# Helical minibinder edits against a THUMP domain protein

The site on this THUMP domain-containing protein from Thermoproteota mixes exposed hydrophobic side chains with positively charged ones, mostly on loops. A binder has to cover the greasy patches while leaving the nearby charges with partners or access to water.

Target: MEEIKGGIEDLNIYKGVFRGYALYVTSERVIGAKMKRRGSELFKFLMGWRGSIKKSSTPLEWREEIVKIPTLTGEEASRVLEDLKGRIDFEVDKREIQKVELKKPGTLRPGHVKIRTTAGKEYTIGIVARATEDYEYLKKLFKSFCPDKLEVKE

Starting minibinder, 68 residues: PSDAFEIIFEVLLAAYEERRRRNPNLVASRDEFRRLFDQVKEDYREDDFDLDLSDDDFERIYALIRRQ

Predicted structure:
């Protein structure tokens, strides 16, 4: 039964032109997905309980908490995997990962997660400048998931 | 605004606010913001992220930051 090893959804990671992204690692694969945005019913439910969302012209002033998904098994893992189905952007079988390159964001410079497959395909997920919390979580996640394939660049 | 607009706006606003913490009377010049705008676009492009933003996008960002 597929287990979730961890996951993150945040406005400060992105892929291509889509700001806000989700990355999950499971017992079997890495899943890249579109983030649950403020318009989704699940997101509204999770965020609406905390009081009013502040109106802001910048994500820094709108600092919504990073959604970090713990290790999940059984029915909870199945529920999250079912929720992911409709928003999966890419998935890579764990056995087909050749390398994961993780670059730390700087003050003005982005970081990234680059996943290269044994078939030569590469998926690049950006980390917005100054998003060190996202970087640190992703580092822990991939270090736990595939330490022998992880290359960390400062 | 586009997602690229939001990314660069956030980065520039954070840089400006950090500078203002050090000097509360700071008023950022247009030339300084233009240089930062171009620098950030180039930094992202070098990492394969093309923030496809125009001069009009710069003017909108600058106006928003000045209002802060």
């Amino acid at each position: 039964m597929e287990e979730i090893k961890g996951g993150i959804e945040d406005l400060n990671i992105y892929k291509g032109v889509f700001r806000g992204y989700a990355l999950y690692v499971t017992s079997e694969r890495v899943i890249g997905a579109k983030m649950k945005r403020r318009g989704s019913e699940l997101f509204k439910f999770l965020m609406g309980w905390r009081g009013s969302i502040k109106k802001s012209s910048t994500p820094l002033e709108w600092r919504e908490e990073i959604v970090k998904i713990p290790t999940l098994t059984g029915e909870e893992a199945s529920r999250v995997l079912e929720d992911l189905k409709g928003r999966i952007d890419f998935e890579v079988d764990k056995r087909e990962i050749q390398k994961v390159e993780l670059k730390k964001p700087g003050t003005l410079r982005p970081g990234h997660v680059k996943i290269r497959t044994t078939a030569g395909k590469e998926y690049t997920i950006g980390i917005v400048a100054r998003a060190t919390e996202d970087y640190e979580y992703l580092k822990k996640l991939f270090k736990s998931f595939c330490p022998d394939k992880l290359e960390v660049k400062e | 605004p586009s997602d690229a607009f939001e990314i660069i706006f956030e980065v520039l606003l954070a840089a400006y606010e950090e500078r203002r913490r050090r000097n509360p009377n700071l008023v950022a010049s247009r030339d300084e913001f233009r240089r930062l705008f171009d620098q950030v676009k180039e930094d992202y492009r070098e990492d394969d992220f093309d923030l496809d933003l125009s001069d009009d996008d710069f003017e909108r960002i600058y106006a928003l930051i000045r209002r802060q």

Nothing here is measured at the bench: every structure and every effect is a computed prediction.

At the start, binder helix 1 lies against target Tyr14, Arg19, Ala129 and Arg130, while helix 2 offers acidic side chains to target Lys103 and Arg109. Each design edits the parent sequence, meaning the best binder so far, and is compared with it.

## Helix 2 and the basic patch

Design 1 combines L36P, D43N and D47E. Binder Leu36 grazes target Leu108, Asp43 forms a salt bridge with target Arg109, and Asp47 engages target Lys103, Pro110 and His112. Predicted binding is improved, and this becomes the parent sequence.

Asn43 trades the salt bridge for a hydrogen bond to the backbone of target Leu108, plausibly because an amide can donate one where a carboxylate cannot. Glu47 keeps the same partners with a longer reach. The binder also shifts, bringing its Ala4 and Ile7 onto target Phe18 and parting its Glu10 from target Arg19. No single edit can take the credit.

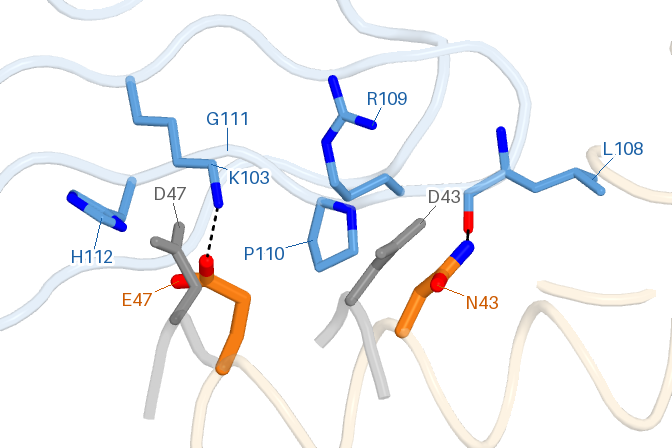
D47E and D43N near target Lys103, Leu108, Arg109 and His112, with old side chains gray, new ones orange and target residues blue. The close-ups each come from a single predicted structure, whose polar contacts are dashed; the text follows the consensus of the predictions, so the two can differ.

## Helix 1 and the Leu108 loop

Design 2 makes E10K, V11L and A15E. Binder Glu10 rests on target Pro59, while Val11 and Ala15 skim target Leu108. Predicted binding is essentially unchanged, so the parent sequence stays. Leu11 packs against target Leu108, Ala129 and Arg130, and Glu15 pairs with that arginine, but Lys10 finds no lasting partner. Gains and losses may cancel.

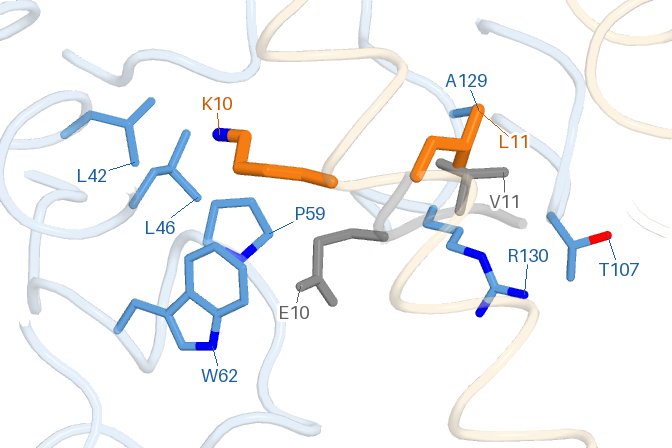
V11L and E10K with target Pro59, Ala129 and Arg130.

Design 3 pairs F9A with Q39V. Binder Phe9 has no stable target contact, and Gln39 lies against target Leu108. Computed binding goes down sharply, leaving no reliable placement. Removing the ring may loosen the binder's own fold, or beta-branched valine may suit helix 2 poorly.

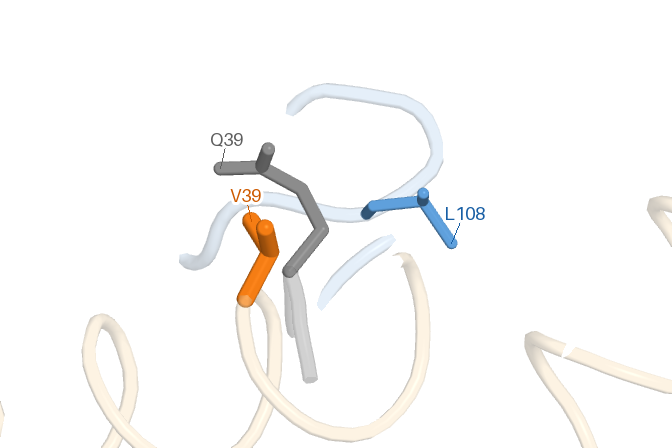
Q39V beside target Leu108, overlaid on the parent pose.

Design 4 introduces L12F and R60K, at two binder positions without persistent target contact. Predicted affinity falls. Neither new residue engages the target, and binder Glu6 leaves target Leu46. The contacts offer little explanation.

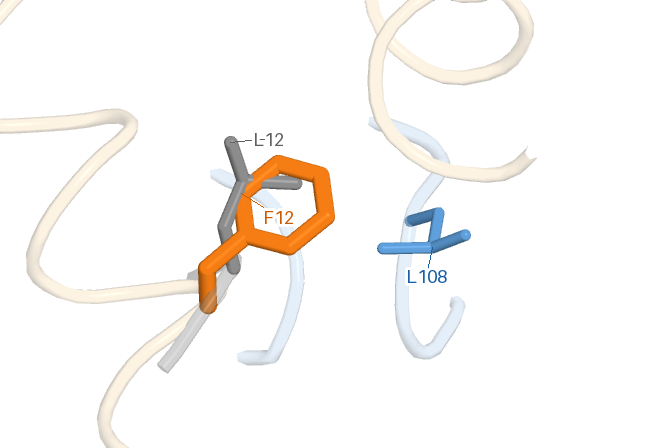
L12F with target Leu108.

Design 5 carries I8W and F9V, again replacing residues with no regular target partner. The pair is computed to be highly unfavorable, and the complex becomes uncertain. A bulky tryptophan might disturb packing between the binder's helices, though the edits are not separated.

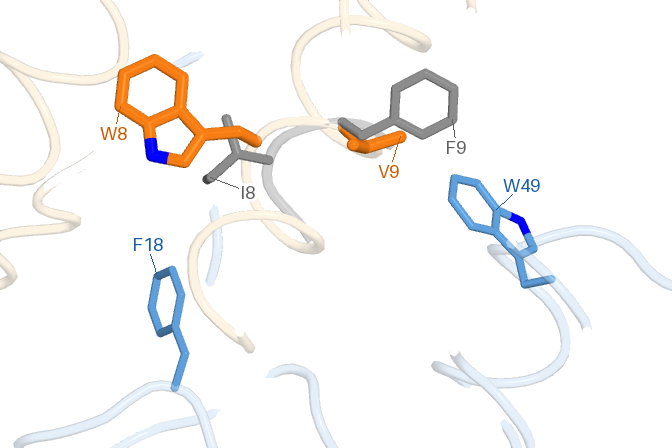
F9V and I8W on the parent pose, with target Phe18 and Trp49.

## The aromatic patch and Ala129

Design 6 makes E6D and Y44P. Binder Glu6 touches target Leu46 and Trp62. Binder Tyr44 nestles among target Tyr14, Phe18 and Pro110 and hydrogen-bonds to the backbone of target Ala129. Predicted binding is greatly reduced, with no dependable pose. Proline lacks both ring packing of the aromatic kind and a hydroxyl, and it can kink a helix, making it the likelier cause.

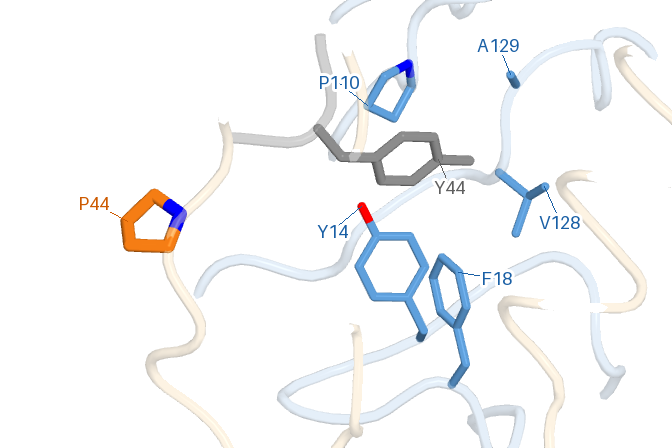
Y44P on the parent pose, among target Tyr14, Phe18, Pro110 and Ala129.

Design 7 joins P1L and V11Y. Binder Pro1 has no steady partner, and Val11 sits lightly against target Thr107, Leu108, Ala129 and Arg130. Computed binding goes down. Tyr11 packs along target Val128 to Arg130 and bonds to the Ala129 backbone, but the binder moves and its Ala14 loses target Arg130. The large ring may gain its contacts at the expense of the overall fit.

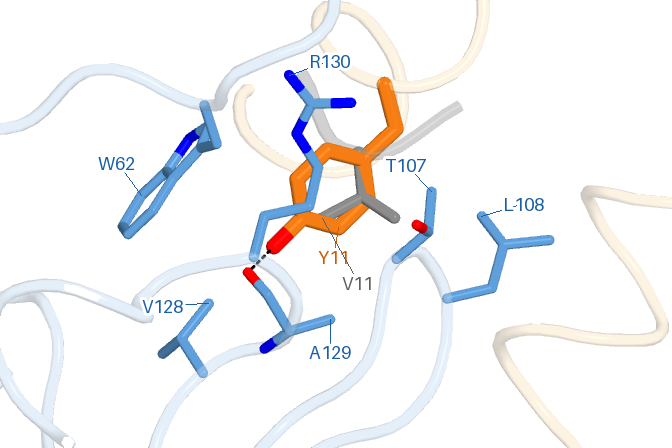
V11Y beside target Val128, Ala129 and Arg130.

Design 8 tests E6K and F49L. Binder Glu6 meets target Leu46 and Trp62, and Phe49 covers target Tyr14, Gly16, Val17 and Phe18. The combination is predicted to weaken binding. In a shifted pose, Lys6 holds no contact, Leu49 misses target Gly16, and binder Glu10 leaves target Pro59. Leucine probably covers this loop less well than a flat ring, although the charge reversal may also matter.

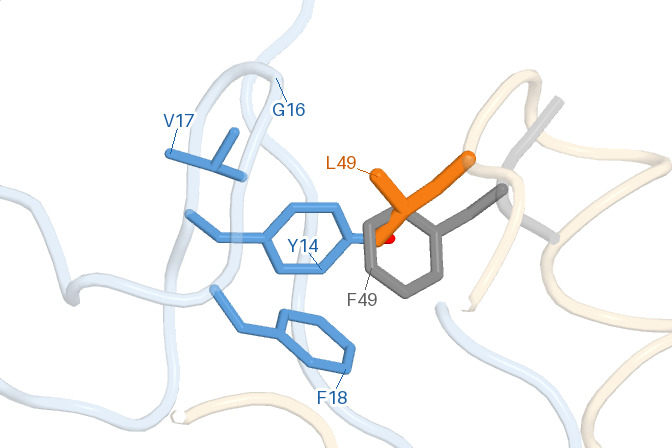
F49L against target Tyr14, Gly16, Val17 and Phe18.

## Around Lys103, Leu108 and Phe18

Design 9 combines A14G, A15I and E47R. Binder Ala14 contacts target Arg130, Ala15 brushes target Leu108, and Glu47 makes a salt bridge to target Lys103 and a hydrogen bond to target His112. Predicted affinity falls steeply, and no trustworthy complex emerges. Repulsion between Arg47 and the basic patch is a plausible contributor.

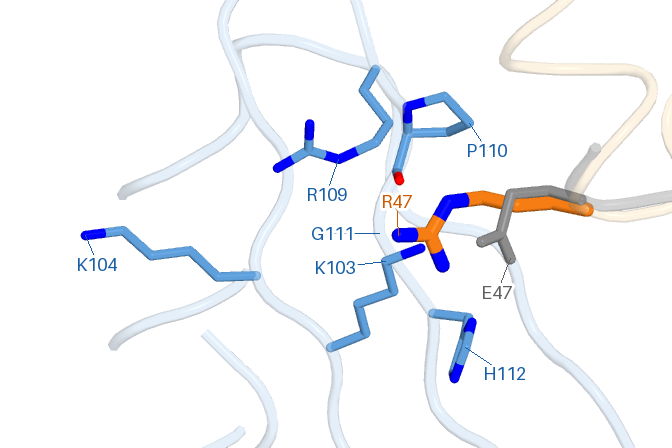
E47R on the parent pose, near target Lys103, Arg109 and His112.

Design 10 makes I7V and N43H. Binder Ile7 packs against target Phe18, Arg63 and Val128, while Asn43 bonds to the backbone of target Leu108. Computed binding goes far down, and the placement is uncertain. Valine may underfill the hydrophobic contact, and histidine may not reproduce the amide's bonding geometry.

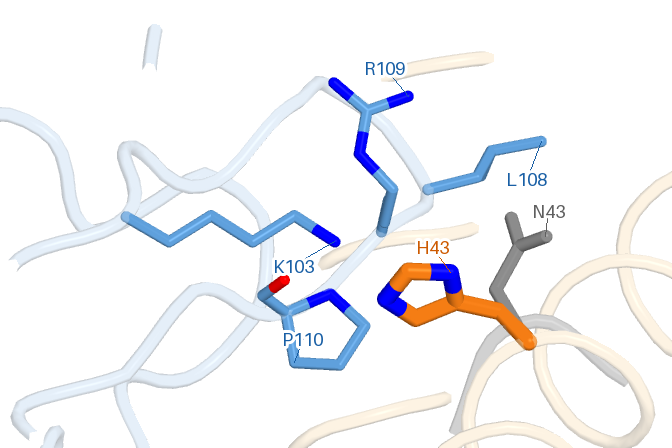
N43H on the parent pose, beside target Leu108, Arg109 and Pro110.

Design 11 brings I7L and Q39I, replacing the same isoleucine and the glutamine that rests on target Leu108. These edits are predicted to weaken binding severely, with no clear pose. Both new side chains are hydrophobic, so shape may matter at binder position 7, or beta-branching may be unwelcome at 39.

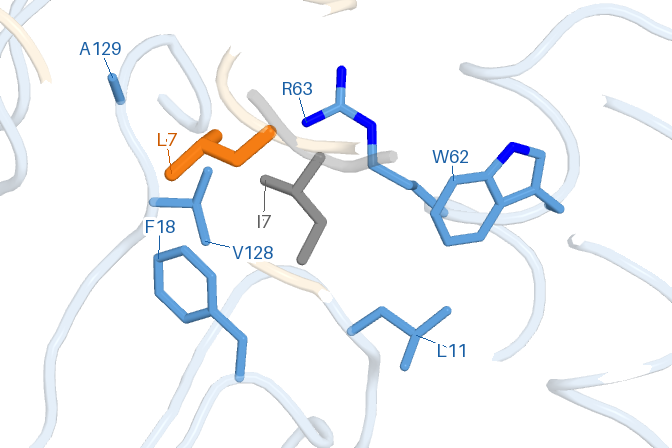
I7L on the parent pose, with target Phe18, Arg63 and Val128.

Design 12 contains E18A, P36V and E47Y. Binder Glu18 and Pro36 just reach target Arg130 and Leu108, respectively, and Glu47 pairs with target Lys103. Predicted binding is much reduced. Val36 packs against target Leu108, Ala18 has no partner, and Tyr47 lies on target Lys103, Arg109 and Pro110 without the former salt bridge or hydrogen bond. Binder Ala4 and Ile7 slide off target Phe18. Packing seems a poor substitute for the carboxylate's polar interactions.

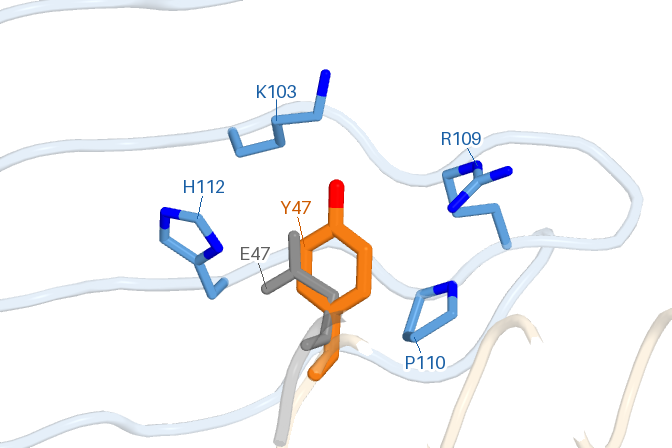
E47Y with target Lys103, Arg109, Pro110 and His112.

## Helix 1 and its neighboring hydrophobic surfaces

Design 13 makes F9R, L12A and E18Q. Of the old residues, only Glu18 reaches the target, faintly, at Arg130. The set is computed to be strongly unfavorable. Arg9 grazes target Pro59 and Gln18 grazes target Thr107, while the binder shifts and its Glu6 and Glu10 lose contacts. Removing two hydrophobic side chains may undermine the support for helix 1.

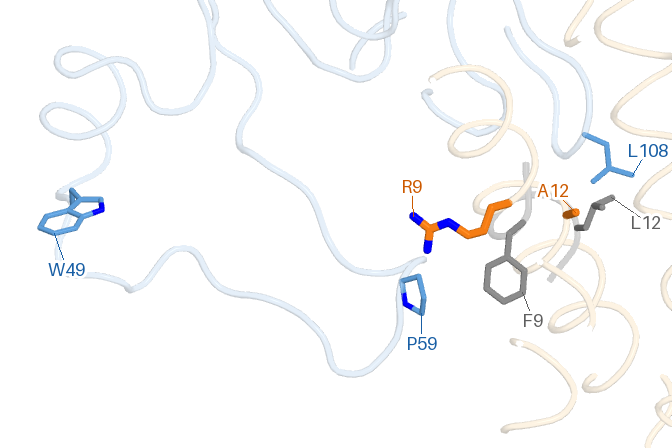
F9R and L12A with target Trp49, Pro59 and Leu108.

Design 14 combines D3M, F9V and V11Q. Binder Asp3 touches target Phe18 and pairs with target Arg19, Phe9 has no steady partner, and Val11 makes only glancing contacts. Predicted affinity holds about level, and the edits are not kept. Met3 packs against target Leu11 and Phe18, Val9 against target Leu60, and Gln11 against target Ala129, perhaps offsetting the lost salt bridge. Tolerance of F9V here points toward I8W as the trouble in design 5.

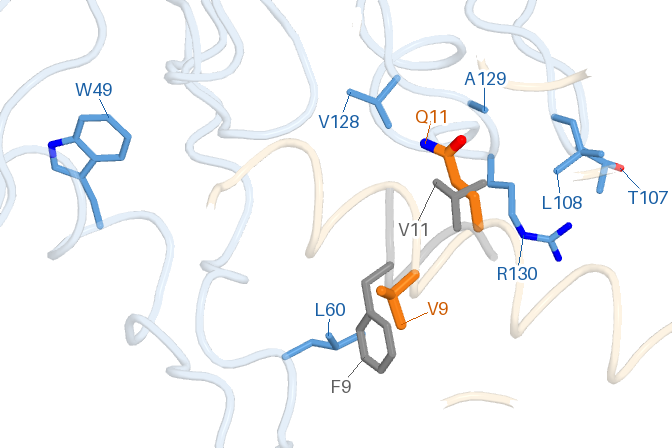
V11Q and F9V with target Leu60, Leu108 and Ala129.

Design 15 pairs I7Q with Y44V, replacing two binder residues that both press on target Phe18. Computed binding goes down heavily, and no pose is convincing. The likely cost is lost hydrophobic coverage, along with the tyrosine's hydrogen bond to target Ala129.

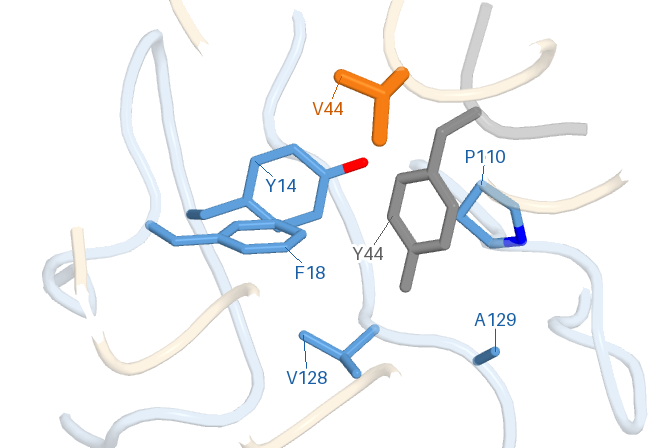
Y44V on the parent pose, among target Tyr14, Phe18, Pro110 and Ala129.

## The Arg130 edge and adjacent loops

Design 16 makes V11T and R22A. Binder Val11 skims target Thr107, Leu108, Ala129 and Arg130, and Arg22 has no lasting contact. Predicted affinity rises, and both edits enter the parent sequence. Thr11 keeps the same light contacts, Ala22 makes none, and binder Glu6 leaves target Leu46. A small polar residue may suit this edge, but the contacts do not explain the gain.

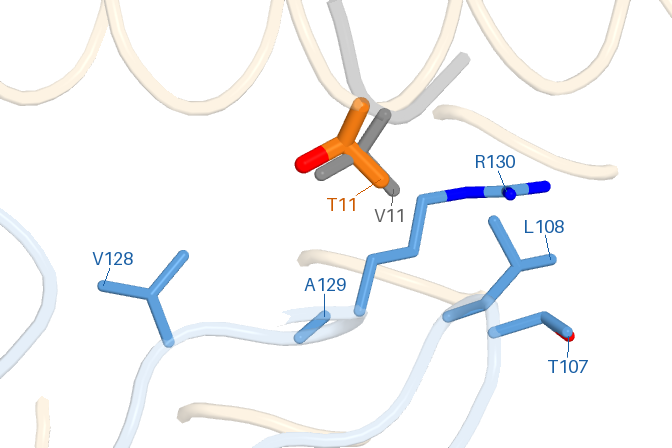
V11T near target Thr107, Leu108, Ala129 and Arg130.

Design 17 introduces T11N and F49H. Binder Thr11 has those light contacts, and Phe49 spans target Tyr14 and Gly16 to Phe18. Predicted binding is reduced by a wide margin, with no reliable pose. Histidine may be too polar for this patch, though Asn11 could share the blame.

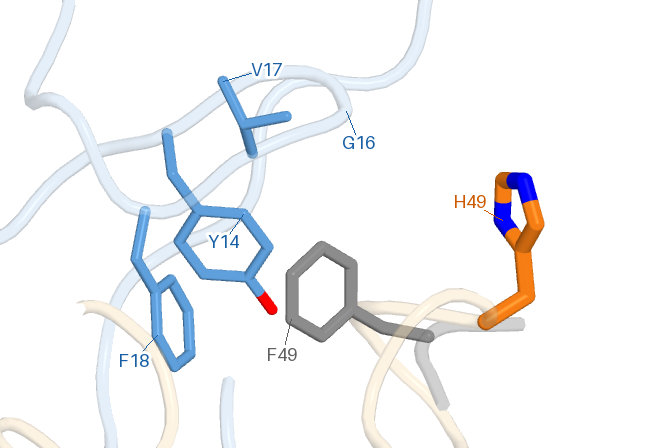
F49H on the parent pose, against target Tyr14, Gly16, Val17 and Phe18.

Design 18 combines A14G and Q39E. Binder Ala14 rests on target Arg130, while Gln39 has no stable contact in this parent sequence. Computed binding goes up, and both edits are kept. Gly14 only brushes target Arg130, and Glu39 packs against target Leu108. Another acid may complement this basic region, but neither edit is tested alone.

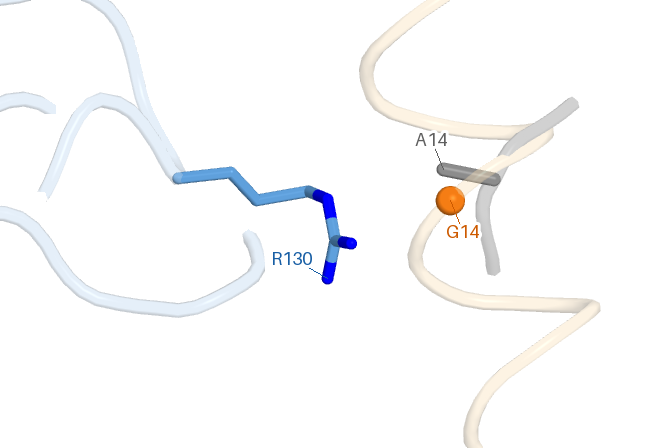
A14G beside target Arg130.

## The whole interface

Design 18 is the best overall, with a confidently modelled interface and predicted binding far above the start. It carries V11T, A14G, R22A, L36P, Q39E, D43N and D47E.

Final sequence: PSDAFEIIFETLLGAYEERRRANPNLVASRDEFRRPFDEVKENYREEDFDLDLSDDDFERIYALIRRQ

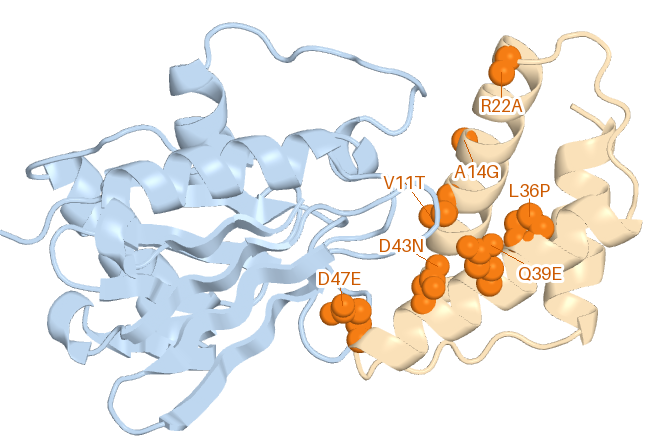
The final complex, with the target pale blue, the binder pale orange and side chains that differ from the start as orange spheres.

Because edits come in groups, preferences at single positions are inferences. The predictions favor a hydrophobic center around target Tyr14 and Phe18, supplied by binder Ile7, Tyr44 and Phe49, with the tyrosine also bonding to the backbone of target Ala129. Beside it, they favor an amide at binder position 43 for the backbone of target Leu108, whose side chain meets binder Glu39 and Val40.

Around this center, the favored binder answers positive charge with acids: Glu47 for target Lys103, Glu46 for target Arg109, Asp3 for target Arg19 and Glu18 for target Arg130. Small residues suit binder positions 11 and 14. The predictions disfavor designs that replace Ile7, Tyr44 or Phe49, put arginine or tyrosine at 47, or put valine or isoleucine at 39. They also argue against large changes at binder positions 8, 9 and 12, which may support the interface from behind.